A tryptophan on a loop of the target, a GNAT family acetyltransferase from Paracoccus, stands out at this site. It lies between a proline and a serine, and shares the surface with other aromatic residues and several arginines. All structures and binding effects described here are computed predictions, not measurements.

Target sequence: MTRQAVQIVSPIPAAHLPAAARLWWAHFGRARRPPPPMRPDHGIAALDAEGRVAGVLGLRDGSGGLLTDEAAAGWPWLYRAAPETADLVIDGVAVNRLRSGAGRALVQRASAEARRRGRPGLRAEVRLRNEAALAFWRSLGFVEVTRGRYGWPWSGRVVVMRLALT

Starting minibinder, 82 residues: MKTMEELFEEIKNLTADELIAFAKEQLDKIKSAEEALIYMLTFGRRFHELYVAGKIKNEKKQKEEFLKVLDKIDDKKEELEQ

The two are predicted to dock like this:
Amino acid sequence: MTRQAVQIVSPIPAAHLPAAARLWWAHFGRARRPPPPMRPDHGIAALDAEGRVAGVLGLRDGSGGLLTDEAAAGWPWLYRAAPETADLVIDGVAVNRLRSGAGRALVQRASAEARRRGRPGLRAEVRLRNEAALAFWRSLGFVEVTRGRYGWPWSGRVVVMRLALT
Amino acid sequence: MKTMEELFEEIKNLTADELIAFAKEQLDKIKSAEEALIYMLTFGRRFHELYVAGKIKNEKKQKEEFLKVLDKIDDKKEELEQ
């Protein structure tokens, strides 16, 4: 069995931003709309052996998220903010091949980035009905800290999960 | 099942209070998760148009009432997905 080498990069190099944006937007974006510009220092990419984007993880902090106008793209006054946090927030993880280990590697790099930036932890915000995502985050040591109706009204109930790094 | 455009044609002239009342009337008529999503998005579009036009006069009350109705539609959507 040939082991697939995965290189994790952050900030996302300019050459990889379009492919990272397309991968992320395919999983979390709105149909029929192009992705807004991506912020290289608010993302982590996984590259395959051919140097192609095989995974992307978005990061969100007080300056915003992976895409420059993500929160402004919808109807902002209908948006319900999750509780404030000093954690570095993971704003979606998208991979080309499930169970390839790329998702875990991306989150491990996000932990290193959070420590480097002086953040006390990582946060993930997960739809309550997304059992696979909940299991993934729990397998990485994330624990639920609260739940509620956060985000857009059609997003449903959200579980706020945290990994303490301090 | 109505398309988003067909539904929007029905609601495009409603005030905020009329939209809220109309949305409440739809709760028992929603038959699928897809229909629930179409309703929530289409109602959201109309509410946003009213907001941008400066026609949300009692923002706190009207926003709170509208969000409550959308939450009930989302609850129905979850029921229909099971």

That tryptophan is target Trp154. The binder's helix 3 lies against it and against target Trp75 and Trp77, while helix 4 runs from target Trp77 past Pro153 to the arginines. Each candidate makes replacements in the running best binder.

If Glu59Val and Lys63Gly are made, binding is predicted to be poorer. Position 59 has no stable target contact either way, but glycine loses the lysine's hydrogen bond to the backbone of target Trp77. It may also loosen helix 4.

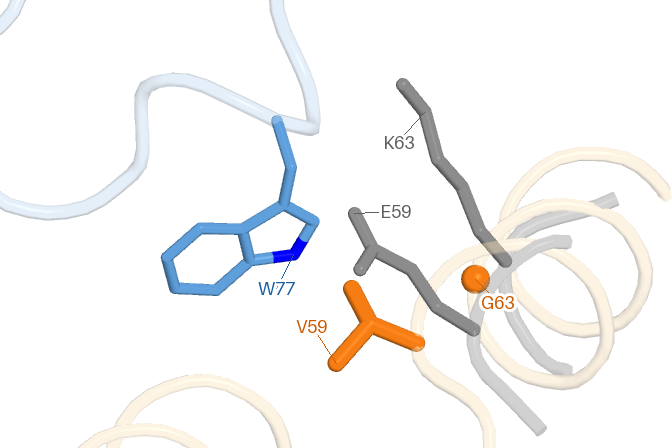
Lys63Gly and Glu59Val near target Trp77, with old side chains gray, new ones orange and target residues blue. Only one of the repeated predictions is pictured each time, with dashes for its possible hydrogen bonds; only those that persist from model to model count as bonds in the text.

In the presence of Leu41Trp, Arg45Leu, Phe47Tyr and Asp71His, predicted binding appears greatly diminished. No reliable pose emerges, so the new contacts are unknown. The original helix 3 residues meet the target's tryptophans, and binder Asp71 forms salt bridges with target Arg80 and Arg149, which a mostly neutral histidine is unlikely to sustain.

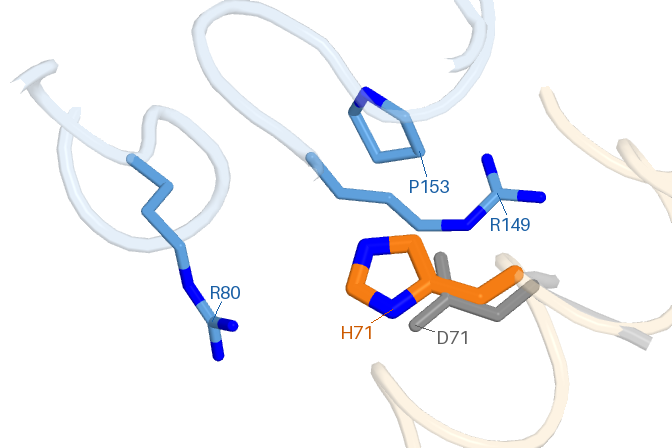
Asp71His with target Arg80, Arg149 and Pro153.

The Phe47Leu and Glu78Tyr variant, modelled with the target, is seemingly no different as a binder and is not kept. Leucine still meets target Trp77, and tyrosine still lies against target Arg129. New polar links, from binder Glu59 to target Trp77 and binder Asp74 to target Arg129, may offset binder Leu37 parting from target Trp154.

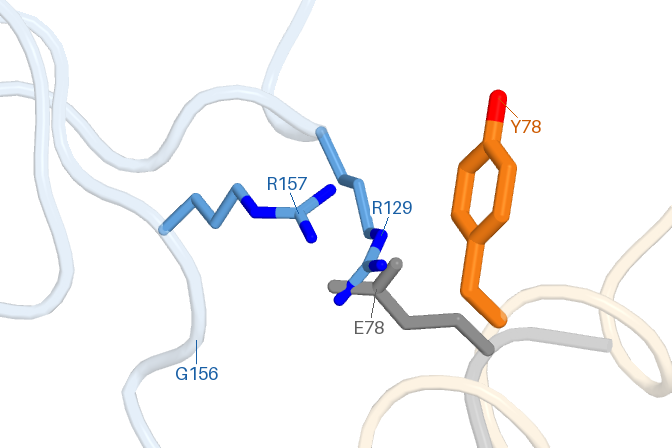
Glu78Tyr with target Arg129, Gly156 and Arg157.

If Ile56Thr and Glu78Asn are made, binding is expected to be poorer. Loop position 56 has no lasting target contact before or after, and asparagine touches target Arg129 as glutamate does. The contacts do not explain the decline.

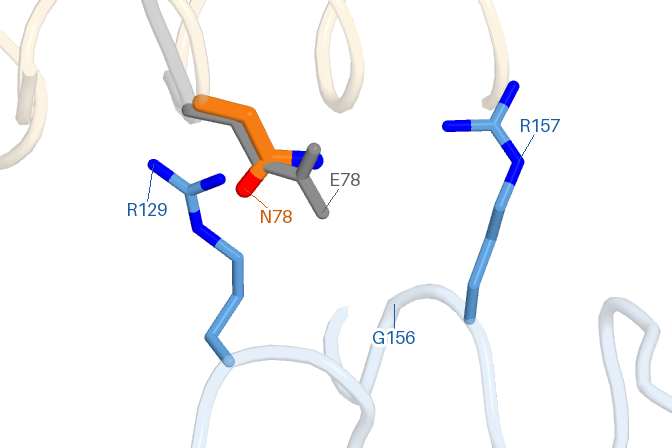
Glu78Asn beside target Arg129, Gly156 and Arg157.

With Gly44Ala and Leu70Ile present, computed binding appears unaffected, and neither is kept. Alanine's methyl reaches target Trp75 and Trp154, where glycine only grazes the former, and isoleucine keeps leucine's contact with target Pro153. The added packing brings no evident net gain.

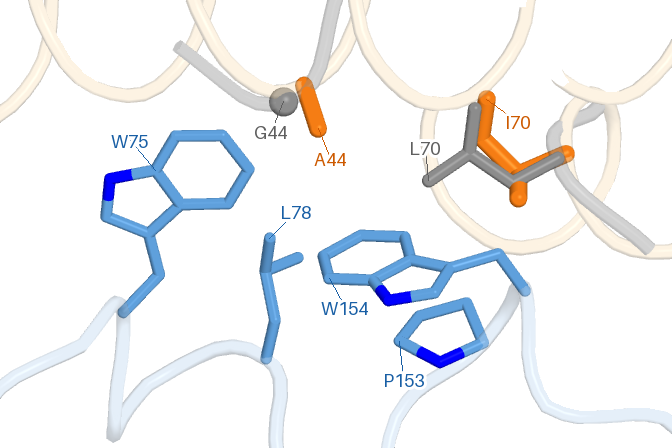
Gly44Ala and Leu70Ile among target Trp75, Leu78, Pro153 and Trp154.

The modelled Lys63Gln and Glu78Leu variant is seemingly a weaker binder. Its placement on the target is uncertain. Shorter, neutral glutamine may fail to reproduce the lysine's bond to the backbone of target Trp77, and leucine removes a negative charge beside target Arg129.

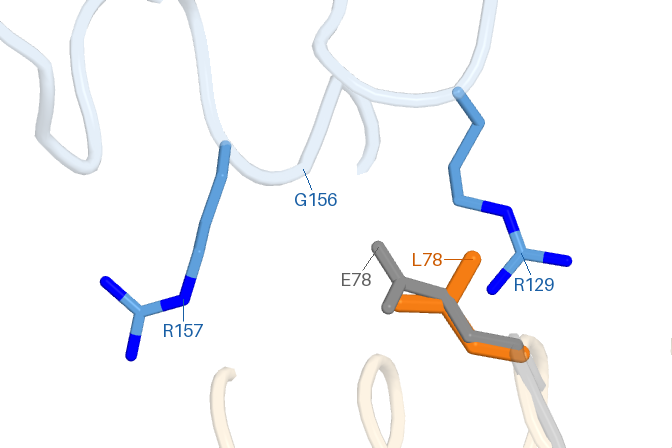
Glu78Leu with target Arg129, Gly156 and Arg157.

If Ile56Met, Asp71Ser, Glu78Gln and Gln82Asn are made, binding is predicted to be far poorer. There is no trustworthy pose to read. Positions 56 and 82 have little or no contact beforehand, so the likelier cause is the loss of acids facing target Arg80, Arg149 and Arg129.

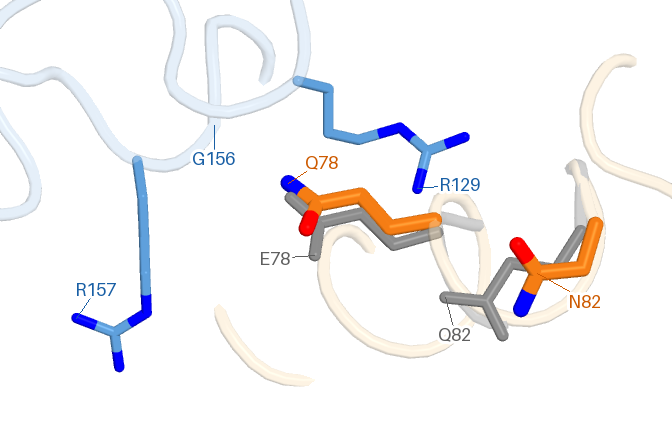
Glu78Gln and Gln82Asn, overlaid on the earlier design's pose, near target Arg129, Gly156 and Arg157.

In the presence of Lys31Gln, Met40Leu, Gly44Ser and Tyr51His, predicted binding appears enhanced, and all four enter the running best. Serine rests against target Trp75, which glycine hardly reaches. Leucine keeps the contact with target Trp154, histidine keeps that with target Trp77, and loop position 31 stays out of the interface. A closer fit along helix 3 is plausible, though alanine also adds packing at 44 in a candidate that does not improve.

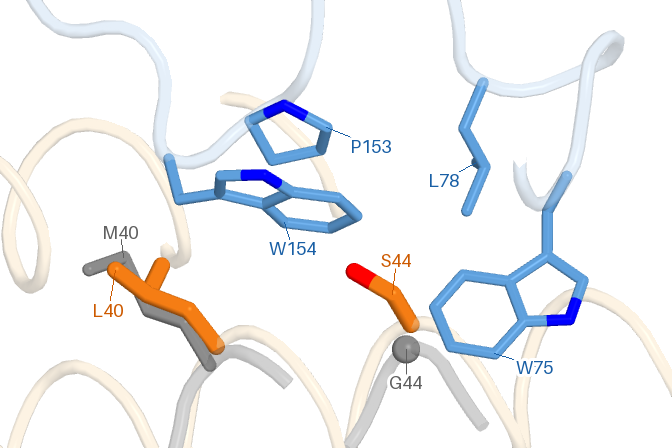
Gly44Ser and Met40Leu among target Trp75, Leu78, Pro153 and Trp154.

The variant with Leu40Ala, Phe47Leu, Lys77Glu and Gln82Tyr is, as modelled, seemingly a weaker binder. Alanine scarcely reaches target Trp154, and leucine holds target Trp77 but gives up the phenylalanine's contact with target Leu78. The terminal tyrosine only brushes target Glu131. Lost hydrophobic packing may outweigh any relief from removing the lysine's positive charge near target Arg127.

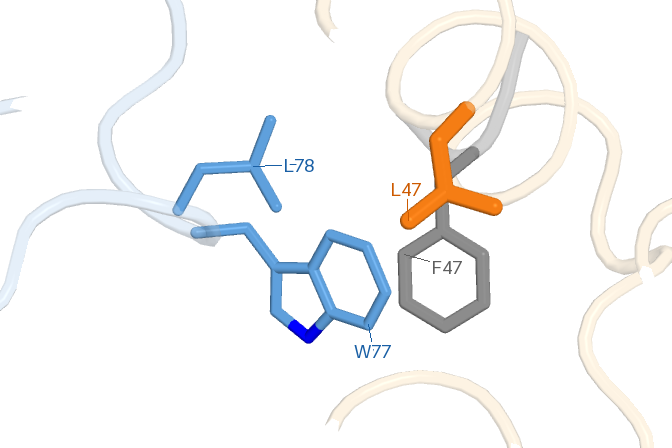
Phe47Leu with target Trp77 and Leu78.

If Leu40Ile, Phe47Val, Glu59Asp and Asp71Ala are made, binding is expected to be much poorer. Isoleucine and valine retain their positions' partners, and isoleucine adds target Pro153. The shorter aspartate, however, loses the contact that binder Glu59 now has with target Trp77, and binder Leu37 leaves target Trp154. Alanine still touches target Arg149 but forms no salt bridge with it or with target Arg80, probably the heaviest loss.

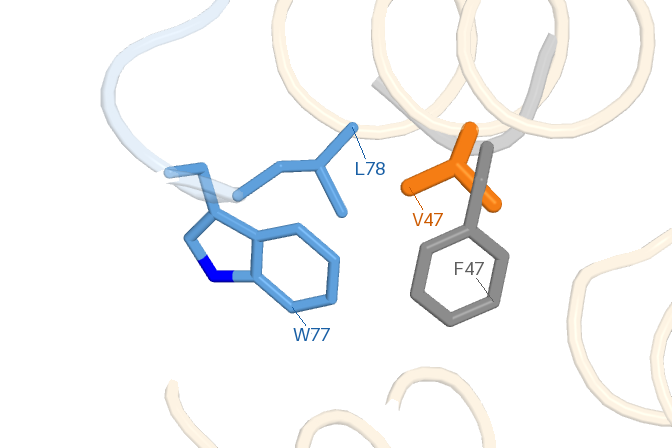
Phe47Val with target Trp77 and Leu78.

With Lys63Arg and Asp74Asn present, computed binding appears enhanced, and both join the running best. Arginine, with more hydrogen bond donors, bonds to the backbone of target Tyr79 as well as Trp77. Asparagine trades a salt bridge with target Arg149 and a bond to the target Gly156 backbone for a bond to the target Pro153 backbone, lying against target Trp154 and Gly156. Binder Leu67 also gains target Pro153. A better match to the target's backbone may underlie the gain.

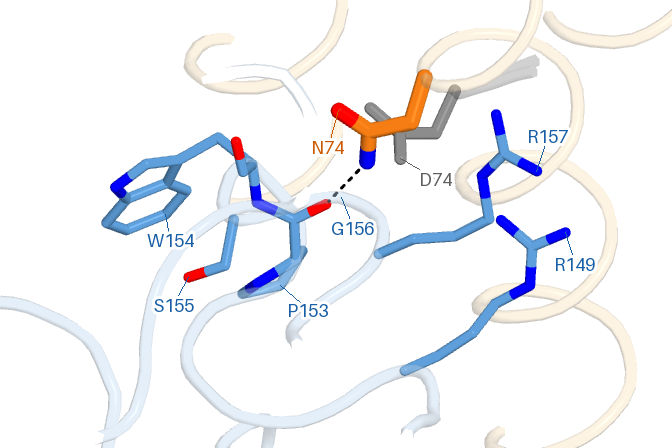
Asp74Asn with target Arg149 and the loop from Pro153 to Arg157.

The His48Met, His51Ile, Glu81Gln and Gln82Tyr variant, modelled in the complex, is seemingly a far weaker binder. Methionine extends from target Trp75 to Trp77 and Leu78, and isoleucine stays on target Trp77. Yet binder Arg45 loses target Trp75, and binder Phe47 and Ile56 lose target Trp77, suggesting that the new side chains disturb their neighbours. Glutamine also forfeits a salt bridge with target Arg127, while position 82 stays peripheral.

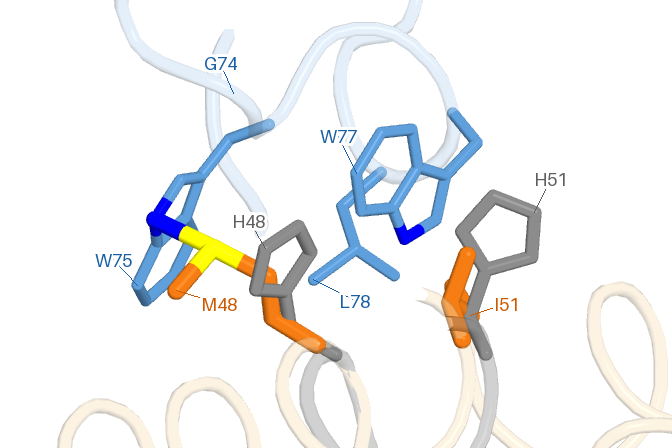
His48Met and His51Ile near target Trp75, Trp77 and Leu78.

If His51Trp, Leu67Ile, Asn74Gln and Gln82Trp are made, binding is predicted to be poorer. The new tryptophans meet target Trp77 and Arg129 respectively, isoleucine swaps target Pro153 for Leu78, and the longer glutamine shifts the backbone bond from target Pro153 to Trp154. Binder His48 and Phe66 gain target Trp77 as binder Ile56 and Glu59 lose it, and binder Phe47 leaves target Leu78. These mixed changes single out no cause.

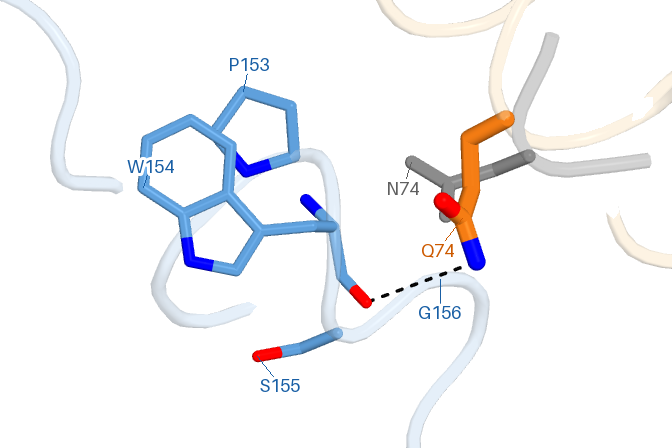
Asn74Gln with target Pro153, Trp154, Ser155 and Gly156.

In the presence of Leu41Lys, Thr42Ala, Leu67Phe and Leu70Ile, predicted binding appears enhanced, making this the running best. Phenylalanine spans target Leu78, Arg80 and Pro153, where leucine reaches only the latter two. Lysine stays on target Trp154, isoleucine stays on target Pro153, and position 42 remains outside the interface. Binder Ser44 gains target Pro153, and binder Glu78 gains target Arg157. The broader packing may outweigh the links lost from binder Arg63, Phe66 and Asn74 to target Tyr79, Leu78 and Trp154, respectively.

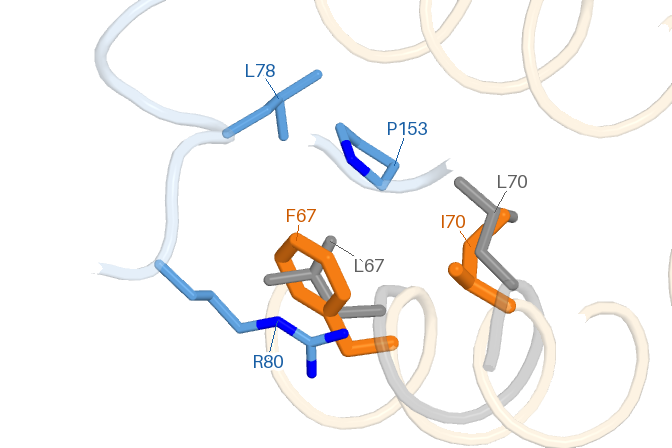
Leu67Phe and Leu70Ile with target Leu78, Arg80 and Pro153.

The modelled Glu59Phe and Glu78Met variant is seemingly a weaker binder. Phenylalanine keeps target Trp77 and methionine keeps target Arg129, but the salt bridge and backbone bond from position 78 to target Arg157 vanish. Binder Glu81 also loses its bridge to target Arg127. A new bridge from binder Asp75 to target Arg157 and some added packing apparently fail to compensate.

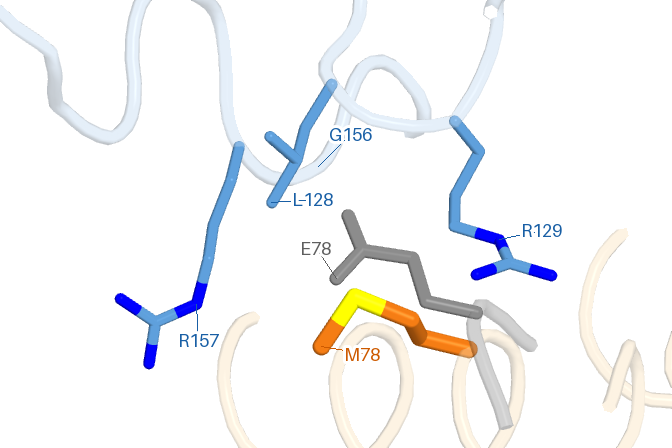
Glu78Met with target Leu128, Arg129, Gly156 and Arg157.

If Arg63Ser and Asp71Ser are made, binding is expected to be far poorer. The binder cannot be placed with confidence. Serine is probably too short to reach the backbone of target Trp77 from position 63, and at 71 it offers no charge to target Arg80 and Arg149.

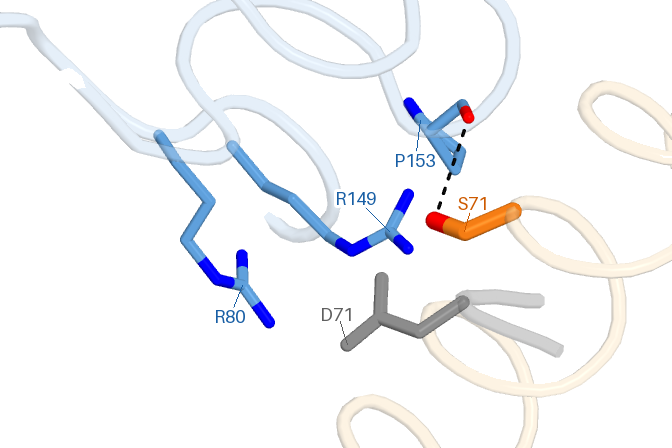
Asp71Ser with target Arg80, Arg149 and Pro153.

The best design overall carries Lys31Gln, Met40Leu, Leu41Lys, Thr42Ala, Gly44Ser, Tyr51His, Lys63Arg, Leu67Phe, Leu70Ile and Asp74Asn. It is predicted to bind far better than the start, with a confidently modelled interface.

Final sequence: MKTMEELFEEIKNLTADELIAFAKEQLDKIQSAEEALIYLKAFSRRFHELHVAGKIKNEKKQREEFFKVIDKINDKKEELEQ

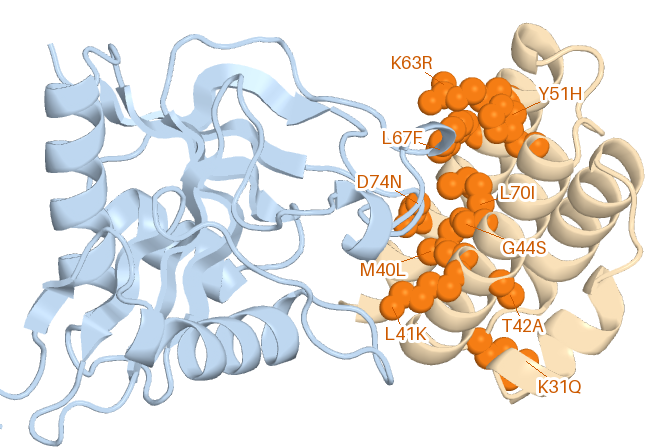
The final complex, with the target pale blue, the binder pale orange and side chains that differ from the start as orange spheres.

The predictions favor a binder that covers the target's tryptophans with helix 3 and meets its arginines with acids on helix 4, though no replacement is tested alone. On helix 3, that means leucines at 37 and 40 against target Trp154, a small serine at 44, and rings at 47, 48 and 51 against target Trp75, Trp77 and Leu78. On helix 4, it means a long, positive hydrogen bond donor at 63, phenylalanine at 67, an aliphatic residue at 70 and a short amide at 74 for the target Pro153 backbone.

The most consistent signal is binder Asp71, paired with target Arg80 and Arg149: every candidate that replaces it is predicted to fare far worse. Glutamates at 78 and 81 suit target Arg157 and Arg127, although one candidate tolerates tyrosine at 78. The predictions argue against removing the acid at 71, putting short or neutral residues at 63, trimming 40 to alanine, or adding hydrophobic bulk at the cost of existing contacts.